# Fitting an antibody to Ycf34

How does an antibody grip a surface that mixes greasy side chains, charged groups and the backbone of a strand? Nonpolar patches need close packing, while polar groups that give up water need new partners. That is the problem posed by this site on the bacterial iron-sulfur protein Ycf34.

Target sequence: MCICVDCRWVDRCQAYHAVERQHGVDHLSDVPDFEPRSPRIHVSVMDLPGGGAGIEWDVRACSSFTPDPGRWGRLRPGQAVPD

Starting antibody Fv: VH: QVQLPESGPRLVKPSETLSLTCSVSGESISSSLYAWTWIRQHPGKGLEWIGNIKYDGDADYSPSLKTRLTISIDTSKNQFYLRLNSATAADTAVYYCARGTNPSGSPHSPYFIMDVWGQGTTVTVSS VL: DIVMTQSPLSLPVTPGEPASISCRSSQSYGGFDVTVVADWYLQKPGQSPQLLIYLNRYRASGVPDRFSGSGSGTYFTLKISRVEAEDVGVYYCMQNVMPPLTFGQGTKVEIK

Predicted starting complex, target first:
């Protein structure tokens, strides 16, 4: 679970932009101009139902995290928040 | 059975362009599933990623080579190409092409591994 | 760039005995504290590299079950439970989750 979805910087953040690329999802911004301090990116492998494997990219901590709960959802109304 | 023979001149003079072709047989290069990849191996050394290209022309390049490097694809010929300008002796290596594929259940991720490799071709850059 | 560091670089082995190779990724990437995923390749003498293990622990098609991979985060291990003479060659770890794609320096496995 990526903490960035509740961060005020989520639509400008270079670290979250990299997470979006790794998950193959649309970017909130094509020109992320915010360079976060010390984001901790955890990449893990999980078994999937049906025998495949998945890769997850999660920002688990970040010195620049600035709480703005629900920010992602306000930027994309009506869409499910990414896991 | 997929095969990826490399071809091109084996001797290149310094300052000239190193050009190689990978000919894909046994399947279509037009698949969105694959990253068509160039890897090289210097004499007595390890493997170095050069770059890759997808069927639609979207390419990624090694930062150390990017200013001299072009990778291109011709889906009508089922081939992809390596072009490295201003060759030096440091470019002497065995050059491999490889098929990159994403074995994870994350089909949109840019992650891939190389599951099929060419036989390799030696290019010597020397006067 | 993520640096993949293998240990040992040279591994003389006796057939029938176990062997182990480790690979460690650098943690810092452009100001990020990161973890990666390891993939493993074998280059037998005079041959092209071939995929052995991907996503830390899955065997590629046709790879014998004496090969196994483990690890997570920044430290990864390839094990051969009982080395055979055909297992000689240079083993490379690789990561491709943090651009650019990088290989370890290789571990040469040879019969002593």
């Amino acid at each position: 679970m990526c903490i960035c979805v509740d961060c005020r910087w989520v639509d400008r953040c270079q670290a979250y932009h990299a997470v979006e690329r790794q998950h193959g999802v649309d970017h909130l911004s094509d020109v992320p101009d915010f360079e976060p301090r010390s984001p901790r990116i955890h990449v893990s492998v999980m078994d999937l139902p049906g025998g495949g494997a998945g890769i997850e990219w999660d920002v688990r901590a970040c010195s620049s995290f600035t709480p703005d709960p629900g920010r992602w959802g306000r930027l994309r109304p009506g869409q499910a928040v990414p896991d | 059975q997929v095969q990826l023979p490399e071809s091109g001149p084996r001797l290149v003079k310094p300052s000239e362009t190193l050009s190689l072709t990978c000919s894909v047989s046994g399947e279509s290069i037009s698949s969105s599933l694959y990253a068509w990849t160039w890897i090289r191996q210097h004499p007595g050394k390890g493997l170095e990623w050069i770059g890759n290209i997808k069927y639609d022309g979207d390419a990624d390049y090694s930062p150390s080579l990017k200013t001299r490097l072009t990778i291109s694809i011709d889906t009508s010929k089922n081939q992809f190409y390596l072009r490295l300008n201003s060759a030096t002796a440091a470019d002497t290596a065995v050059y491999y092409c490889a098929r990159g594929t994403n074995p994870s259940g994350s089909p949109h991720s840019p992650y891939f591994i190389m599951d099929v490799w060419g036989q390799g071709t030696t290019v010597t850059v020397s006067s | 760039d993520i640096v993949m560091t293998q240990s040992p670089l040279s591994l003389p082995v006796t057939p029938g005995e176990p062997a182990s190779i480790s690979c460690r990724s650098s943690q810092s990437y452009g100001g990020f504290d990161v973890t990666v995923v390891a993939d493993w390749y074998l280059q037998k003498p005079g041959q092209s590299p071939q995929l052995l293990i991907y996503l830390n622990r899955y065997r590629a098609s046709g790879v014998p079950d004496r090969f196994s991979g483990s690890g997570s985060g920044t430290y990864f291990t390839l094990k051969i439970s009982r080395v055979e003479a055909e297992d000689v060659g240079v083993y490379y770890c690789m990561q491709n989750v943090m651009p650019p794609l990088t290989f370890g320096q290789g571990t040469k496995v040879e019969i002593k």

All structures and binding changes here are computed predictions, with no measurement to confirm them. Numbering runs sequentially along each chain. Antibody residues are marked heavy or light, and unmarked residues belong to the target. Each round is compared with the parent sequence, the best design up to that point.

## Round 1: light D33E

Problem: Does light D33E, in CDR-L1, raise or lower predicted binding relative to the parent sequence?

Solution: Neither; it looks about equal. Both aspartate and glutamate pack against R40 and form backbone hydrogen bonds with P39 and I41. The extra methylene finds nothing new, and the parent stays.

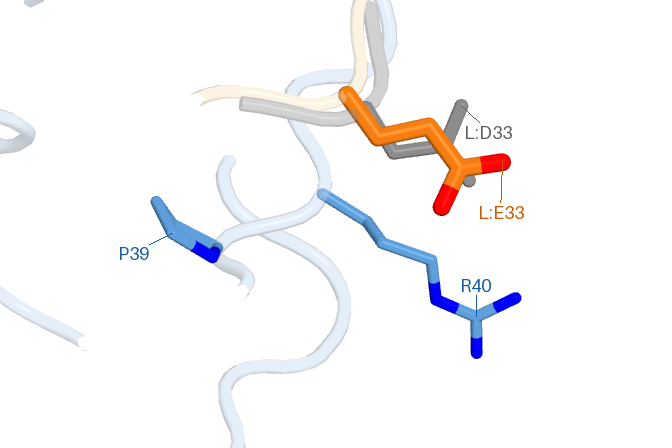
Light D33E beside P39 and R40, with the old side chain gray, the new one orange and target residues blue. Only one of the repeated predictions is pictured each time, with dashes for its possible hydrogen bonds; the description keeps to bonds found in a majority of the models.

## Round 2: heavy P110R and light D33E

Problem: Is the variant with heavy P110R and light D33E predicted to be a stronger binder?

Solution: Yes, stronger, and both substitutions are carried forward. In CDR-H3, heavy R110 keeps proline's packing on R21 and Q22 and adds a backbone hydrogen bond with Q22, plausibly because it has the amide hydrogen that proline lacks. Its positive charge lies near R21, but heavy D60 now forms a salt bridge with that arginine. Light E33 forms one with R40, and heavy Y111 and light V97 reach W57. Since light D33E alone is neutral, the gain seems to need heavy P110R, alone or in combination.

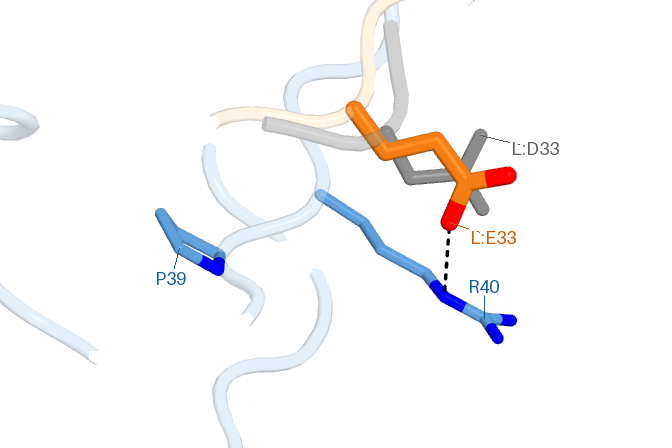
Light D33E with target residues P39 and R40.

## Round 3: heavy D60Y

Problem: How should heavy D60Y, in CDR-H2, rank against the parent sequence in predicted binding?

Solution: Below it. The aspartate's salt bridge with R21 disappears, and tyrosine makes no steady target contact. Light P99 begins to touch R21, apparently too little to compensate. The parent stands.

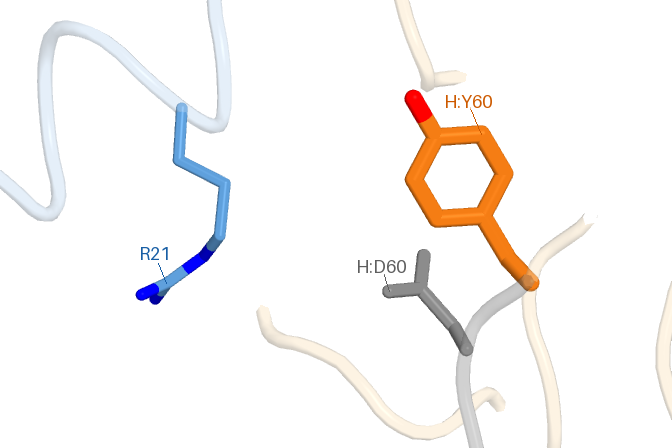
Heavy D60Y with target residue R21.

## Round 4: light T35R and light V37I

Problem: What would you anticipate from light T35R together with light V37I?

Solution: A large predicted decline, so both are dropped. In the parent, light T35 hydrogen-bonds to the backbone of I41 and V43, while light V37 packs on V45 and I55. The variant cannot be placed reliably on the target. A long, charged arginine may disrupt the strand pairing, but the two effects cannot be separated.

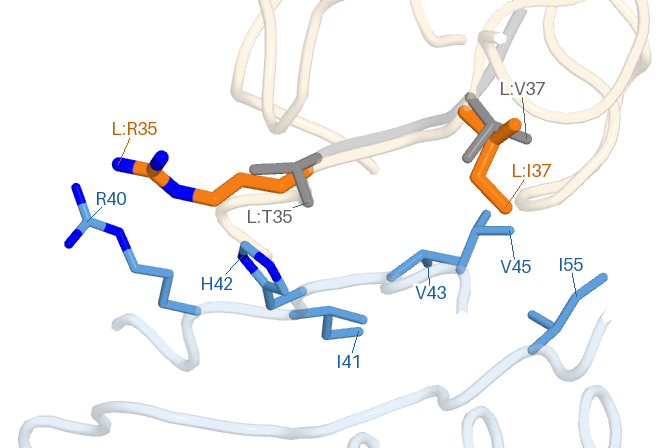
Light T35R and light V37I with R40, I41, H42, V43, V45 and I55.

## Round 5: heavy D60A

Problem: Heavy D60A: keep or toss?

Solution: Toss; predicted binding worsens. Alanine gives up the salt bridge with R21 and touches nothing consistently. Heavy Y111 and light V97 also lose W57, though light M98 gains it, and heavy R110 stops packing on Q22. As with tyrosine, losing this position's contact with R21 is the likely cost.

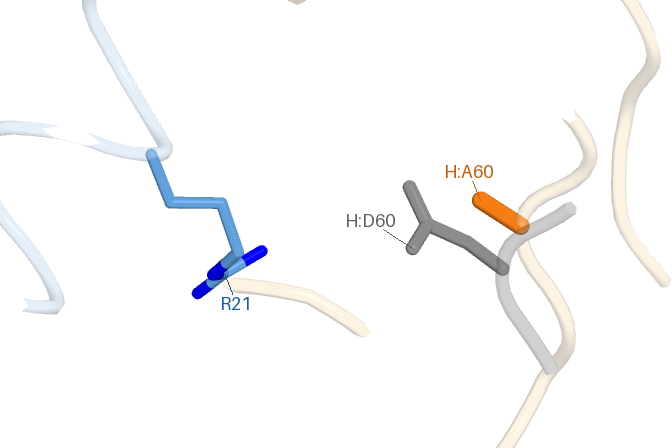
Heavy D60A with target residue R21.

## Round 6: light F32W

Problem: Does light F32W do anything to binding at all?

Solution: Yes, it is predicted to strengthen it, and tryptophan joins the parent sequence. Phenylalanine sits between helix residues Q14 and A15 and strand residues P39 and I41. The larger indole keeps those contacts and extends to A18, probably filling the space more completely.

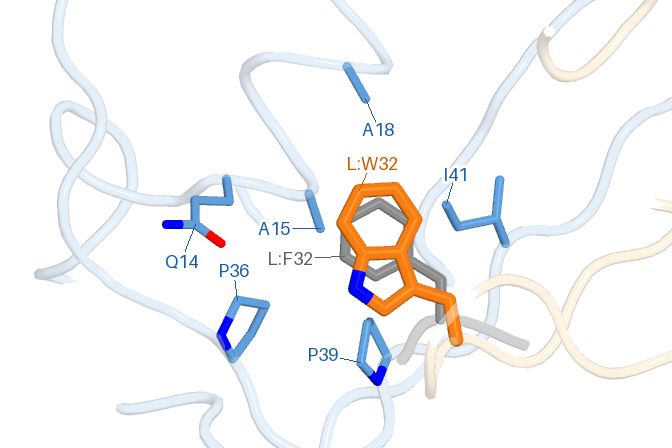
Light F32W with Q14, A15, A18, P36, P39 and I41.

## Round 7: heavy S109I and light V37L

Problem: Do heavy S109I and light V37L leave the antibody binding better or worse?

Solution: Better, by prediction, and both are kept. Heavy S109 only grazes the target in the parent, whereas isoleucine packs on H23, I55 and W57. Light L37 trades valine's contact with I55 for V43 and S44 while retaining V45. Nearby, light M98 gains I41 and light L55 loses A53. Burying more nonpolar surface probably helps, though neither substitution can claim the credit alone.

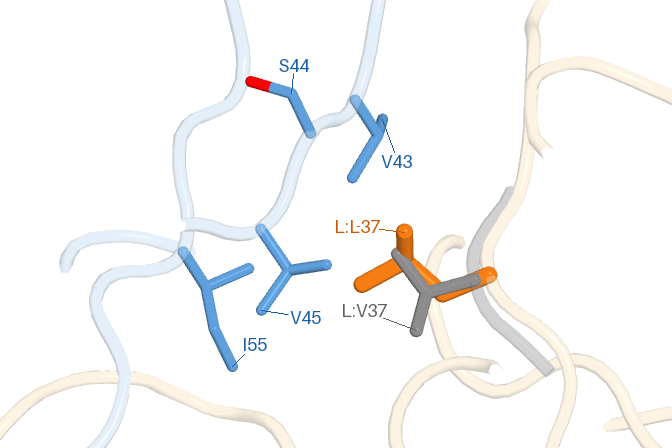
Light V37L with V43, S44, V45 and I55.

## Round 8: light G31A

Problem: Is the light G31A variant a stronger binder?

Solution: No, it is expected to bind about as well. Glycine and alanine both merely brush S38 and P39, so the methyl group seems to have little to pack against. Glycine stays.

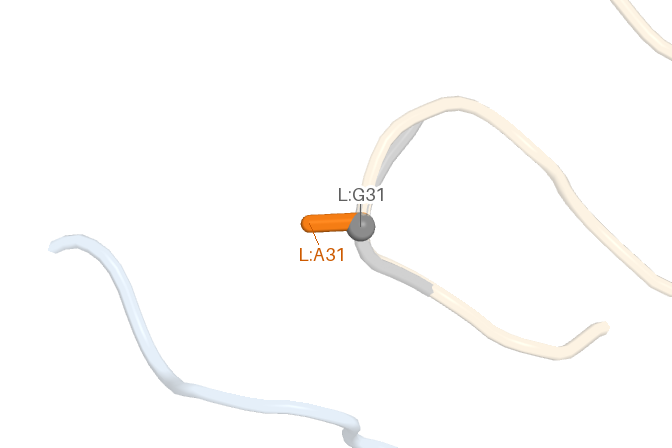
Light G31A, with no target residue close enough to be drawn.

## Round 9: heavy Y111N and light G31V

Problem: Where does heavy Y111N with light G31V rank in predicted binding?

Solution: Far below the parent sequence, which is retained. Heavy Y111 covers I55 and W57, but asparagine reaches only I55. Heavy I109 and light V97 lose W57 too. Light V31 picks up E35, and small gains appear around A53 and I55. Uncovering W57 is a plausible cause, although the valine may contribute.

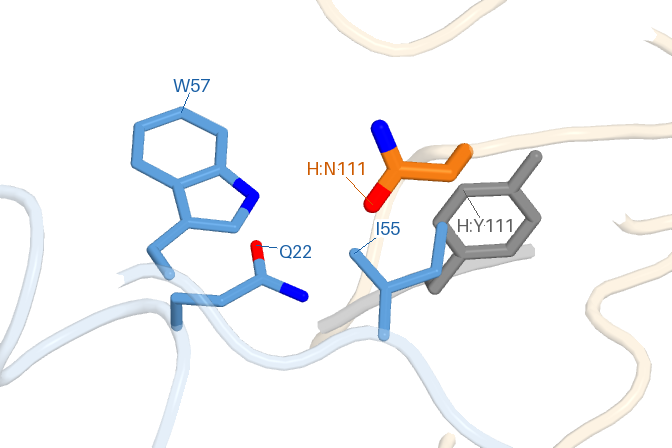
Heavy Y111N with Q22, I55 and W57.

## Round 10: light W32F

Problem: If you try light W32F, what outcome do you anticipate?

Solution: A decline in modelled binding, so tryptophan remains. Phenylalanine still touches Q14, A15, P39 and I41 but falls short of A18. This mirrors round 6 and supports the inference that the indole's reach matters.

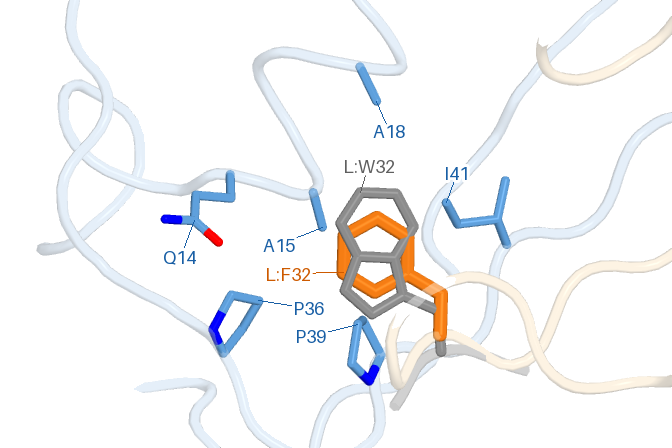
Light W32F with Q14, A15, A18, P36, P39 and I41.

## Round 11: heavy I109Y

Problem: Is heavy I109Y one to keep or to toss?

Solution: Toss; computed binding worsens. Tyrosine preserves the packing on H23, I55 and W57 and even adds a hydrogen bond to the I55 backbone. However, heavy H108 loses G24, and heavy Y111 and light V97 lose W57. The bulky ring may displace its neighbors, costing more than it brings.

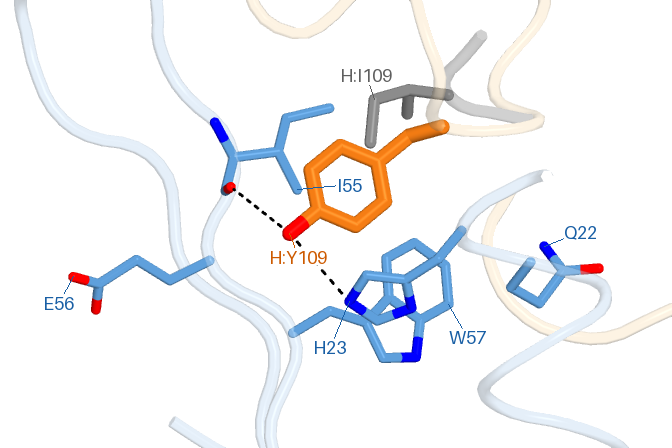
Heavy I109Y with Q22, H23, I55, E56 and W57.

## Round 12: heavy D60F

Problem: Does heavy D60F affect binding?

Solution: Not really; it is predicted to be neutral, and aspartate stays. The salt bridge gives way to packing on R21, and an aromatic face can suit an arginine. Contact with R21 may therefore matter more than negative charge itself. The contacts do not explain why phenylalanine manages this and tyrosine does not.

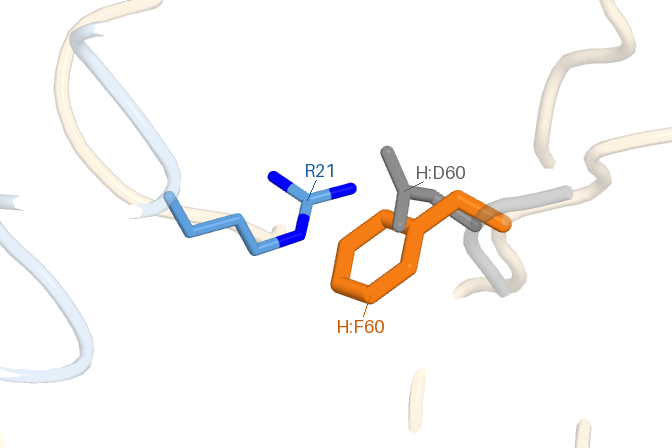
Heavy D60F with target residue R21.

## Round 13: heavy S104H and heavy R110V

Problem: With heavy S104H and heavy R110V, does the antibody hold the target more or less tightly than the parent sequence does?

Solution: Less tightly, in the prediction, and neither substitution is kept. Heavy H104 exchanges serine's packing on I55 for packing and a hydrogen bond with A53. Heavy V110 still touches R21 and Q22 and removes the clash of like charges, but loses its backbone hydrogen bonding to Q22. The salt bridge from heavy D60 also goes, as do the W57 contacts of heavy I109 and heavy Y111. Valine has an amide hydrogen too, so that feature alone cannot secure the Q22 bond. Either substitution could be shifting the loop.

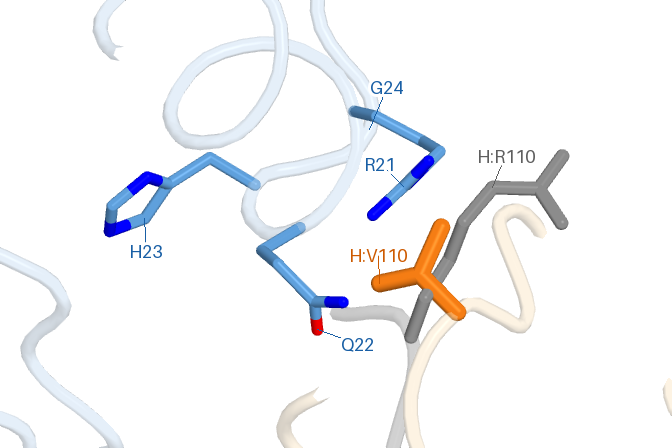
Heavy R110V with R21, Q22, H23 and G24.

## Round 14: light W32Y and light T35Y

Problem: Do light W32Y and light T35Y give a stronger binder?

Solution: No, a weaker one is predicted, and the parent is unchanged. Light Y32 misses Q14 and A18. Light Y35 keeps the backbone pairing with I41 and the packing on H42, and gains R40, but loses threonine's hydrogen bond to V43. Neighboring light-chain contacts with I41 and S44 fade. Both substitutions give something up, so both may contribute.

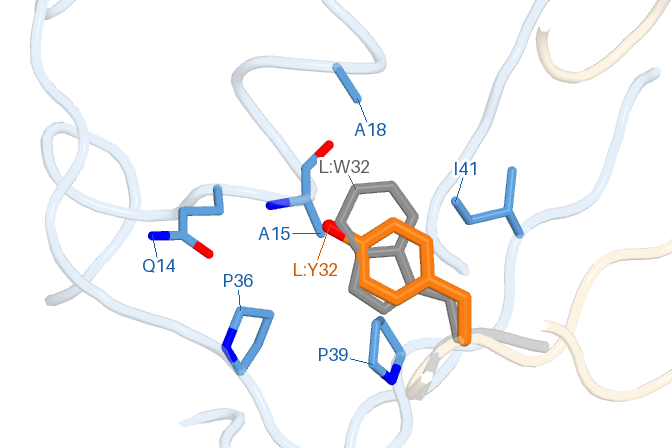
Light W32Y with Q14, A15, A18, P36, P39 and I41.

## Round 15: heavy G105N and light L55D

Problem: How should heavy G105N with light L55D rank against the parent sequence?

Solution: Far below it in predicted binding, and both are discarded. In the parent, heavy G105 pairs with the backbone of A53, and light L55 in CDR-L2 packs on V45 and I55. The variant has no dependable bound arrangement to inspect. A carboxylate against that greasy patch could be costly, as could losing glycine's backbone freedom.

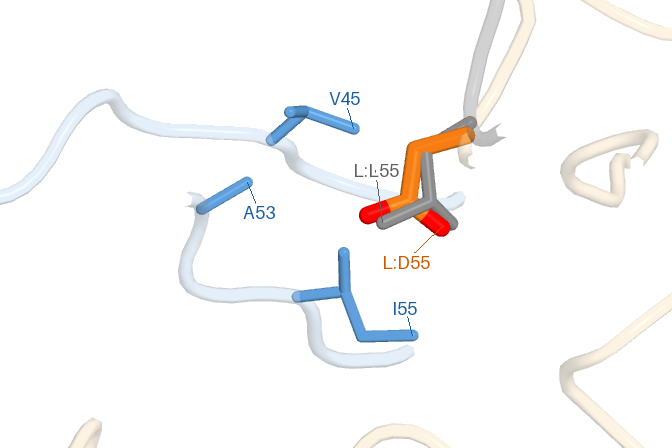
Light L55D with V45, A53 and I55.

## What this target wants

The best design is the one from round 7, carrying heavy S109I and P110R with light F32W, D33E and V37L. Its interface is modelled with confidence, and it is predicted to bind far better than the start.

Final sequence: VH: QVQLPESGPRLVKPSETLSLTCSVSGESISSSLYAWTWIRQHPGKGLEWIGNIKYDGDADYSPSLKTRLTISIDTSKNQFYLRLNSATAADTAVYYCARGTNPSGSPHIRYFIMDVWGQGTTVTVSS VL: DIVMTQSPLSLPVTPGEPASISCRSSQSYGGWEVTVLADWYLQKPGQSPQLLIYLNRYRASGVPDRFSGSGSGTYFTLKISRVEAEDVGVYYCMQNVMPPLTFGQGTKVEIK

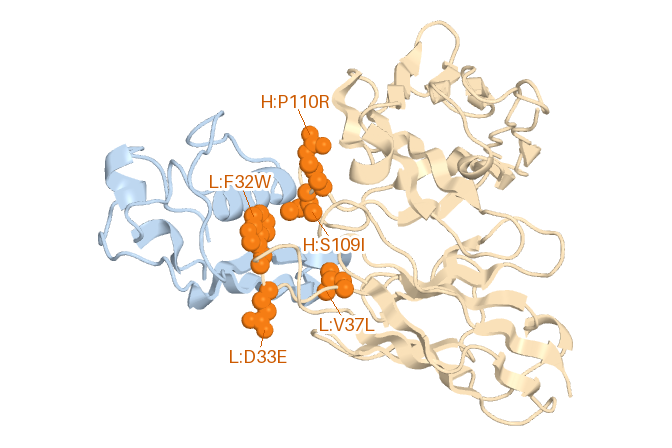
The final complex, with the target pale blue, the antibody pale orange and the side chains that differ from the start as orange spheres.

The predictions favor a CDR-L1 that pairs with the target's strand through light E33 and a small, hydrogen-bonding light T35. A large indole at light 32 spans helix and strand as far as A18. The nonpolar face formed by V43, V45, I55 and W57 suits aliphatic side chains at light 37, light 55 and heavy 109, with an aromatic ring at heavy 111. Heavy G105 and heavy R110 hold CDR-H3 to the backbone of A53 and Q22.

The modelled interface also pairs charges: heavy D58 and heavy D60 with R21, light E33 with R40, and light R57 with D47. Phenylalanine serves about as well at heavy 60, and alanine at light 31 adds nothing.

The predictions disfavor a smaller ring at light 32, tyrosine at heavy 109, and residues at heavy 60 that lose touch with R21. On the less certain evidence of paired substitutions, they also argue against bulk at light 35, a side chain at heavy 105, and small polar or charged replacements at heavy 111 and light 55.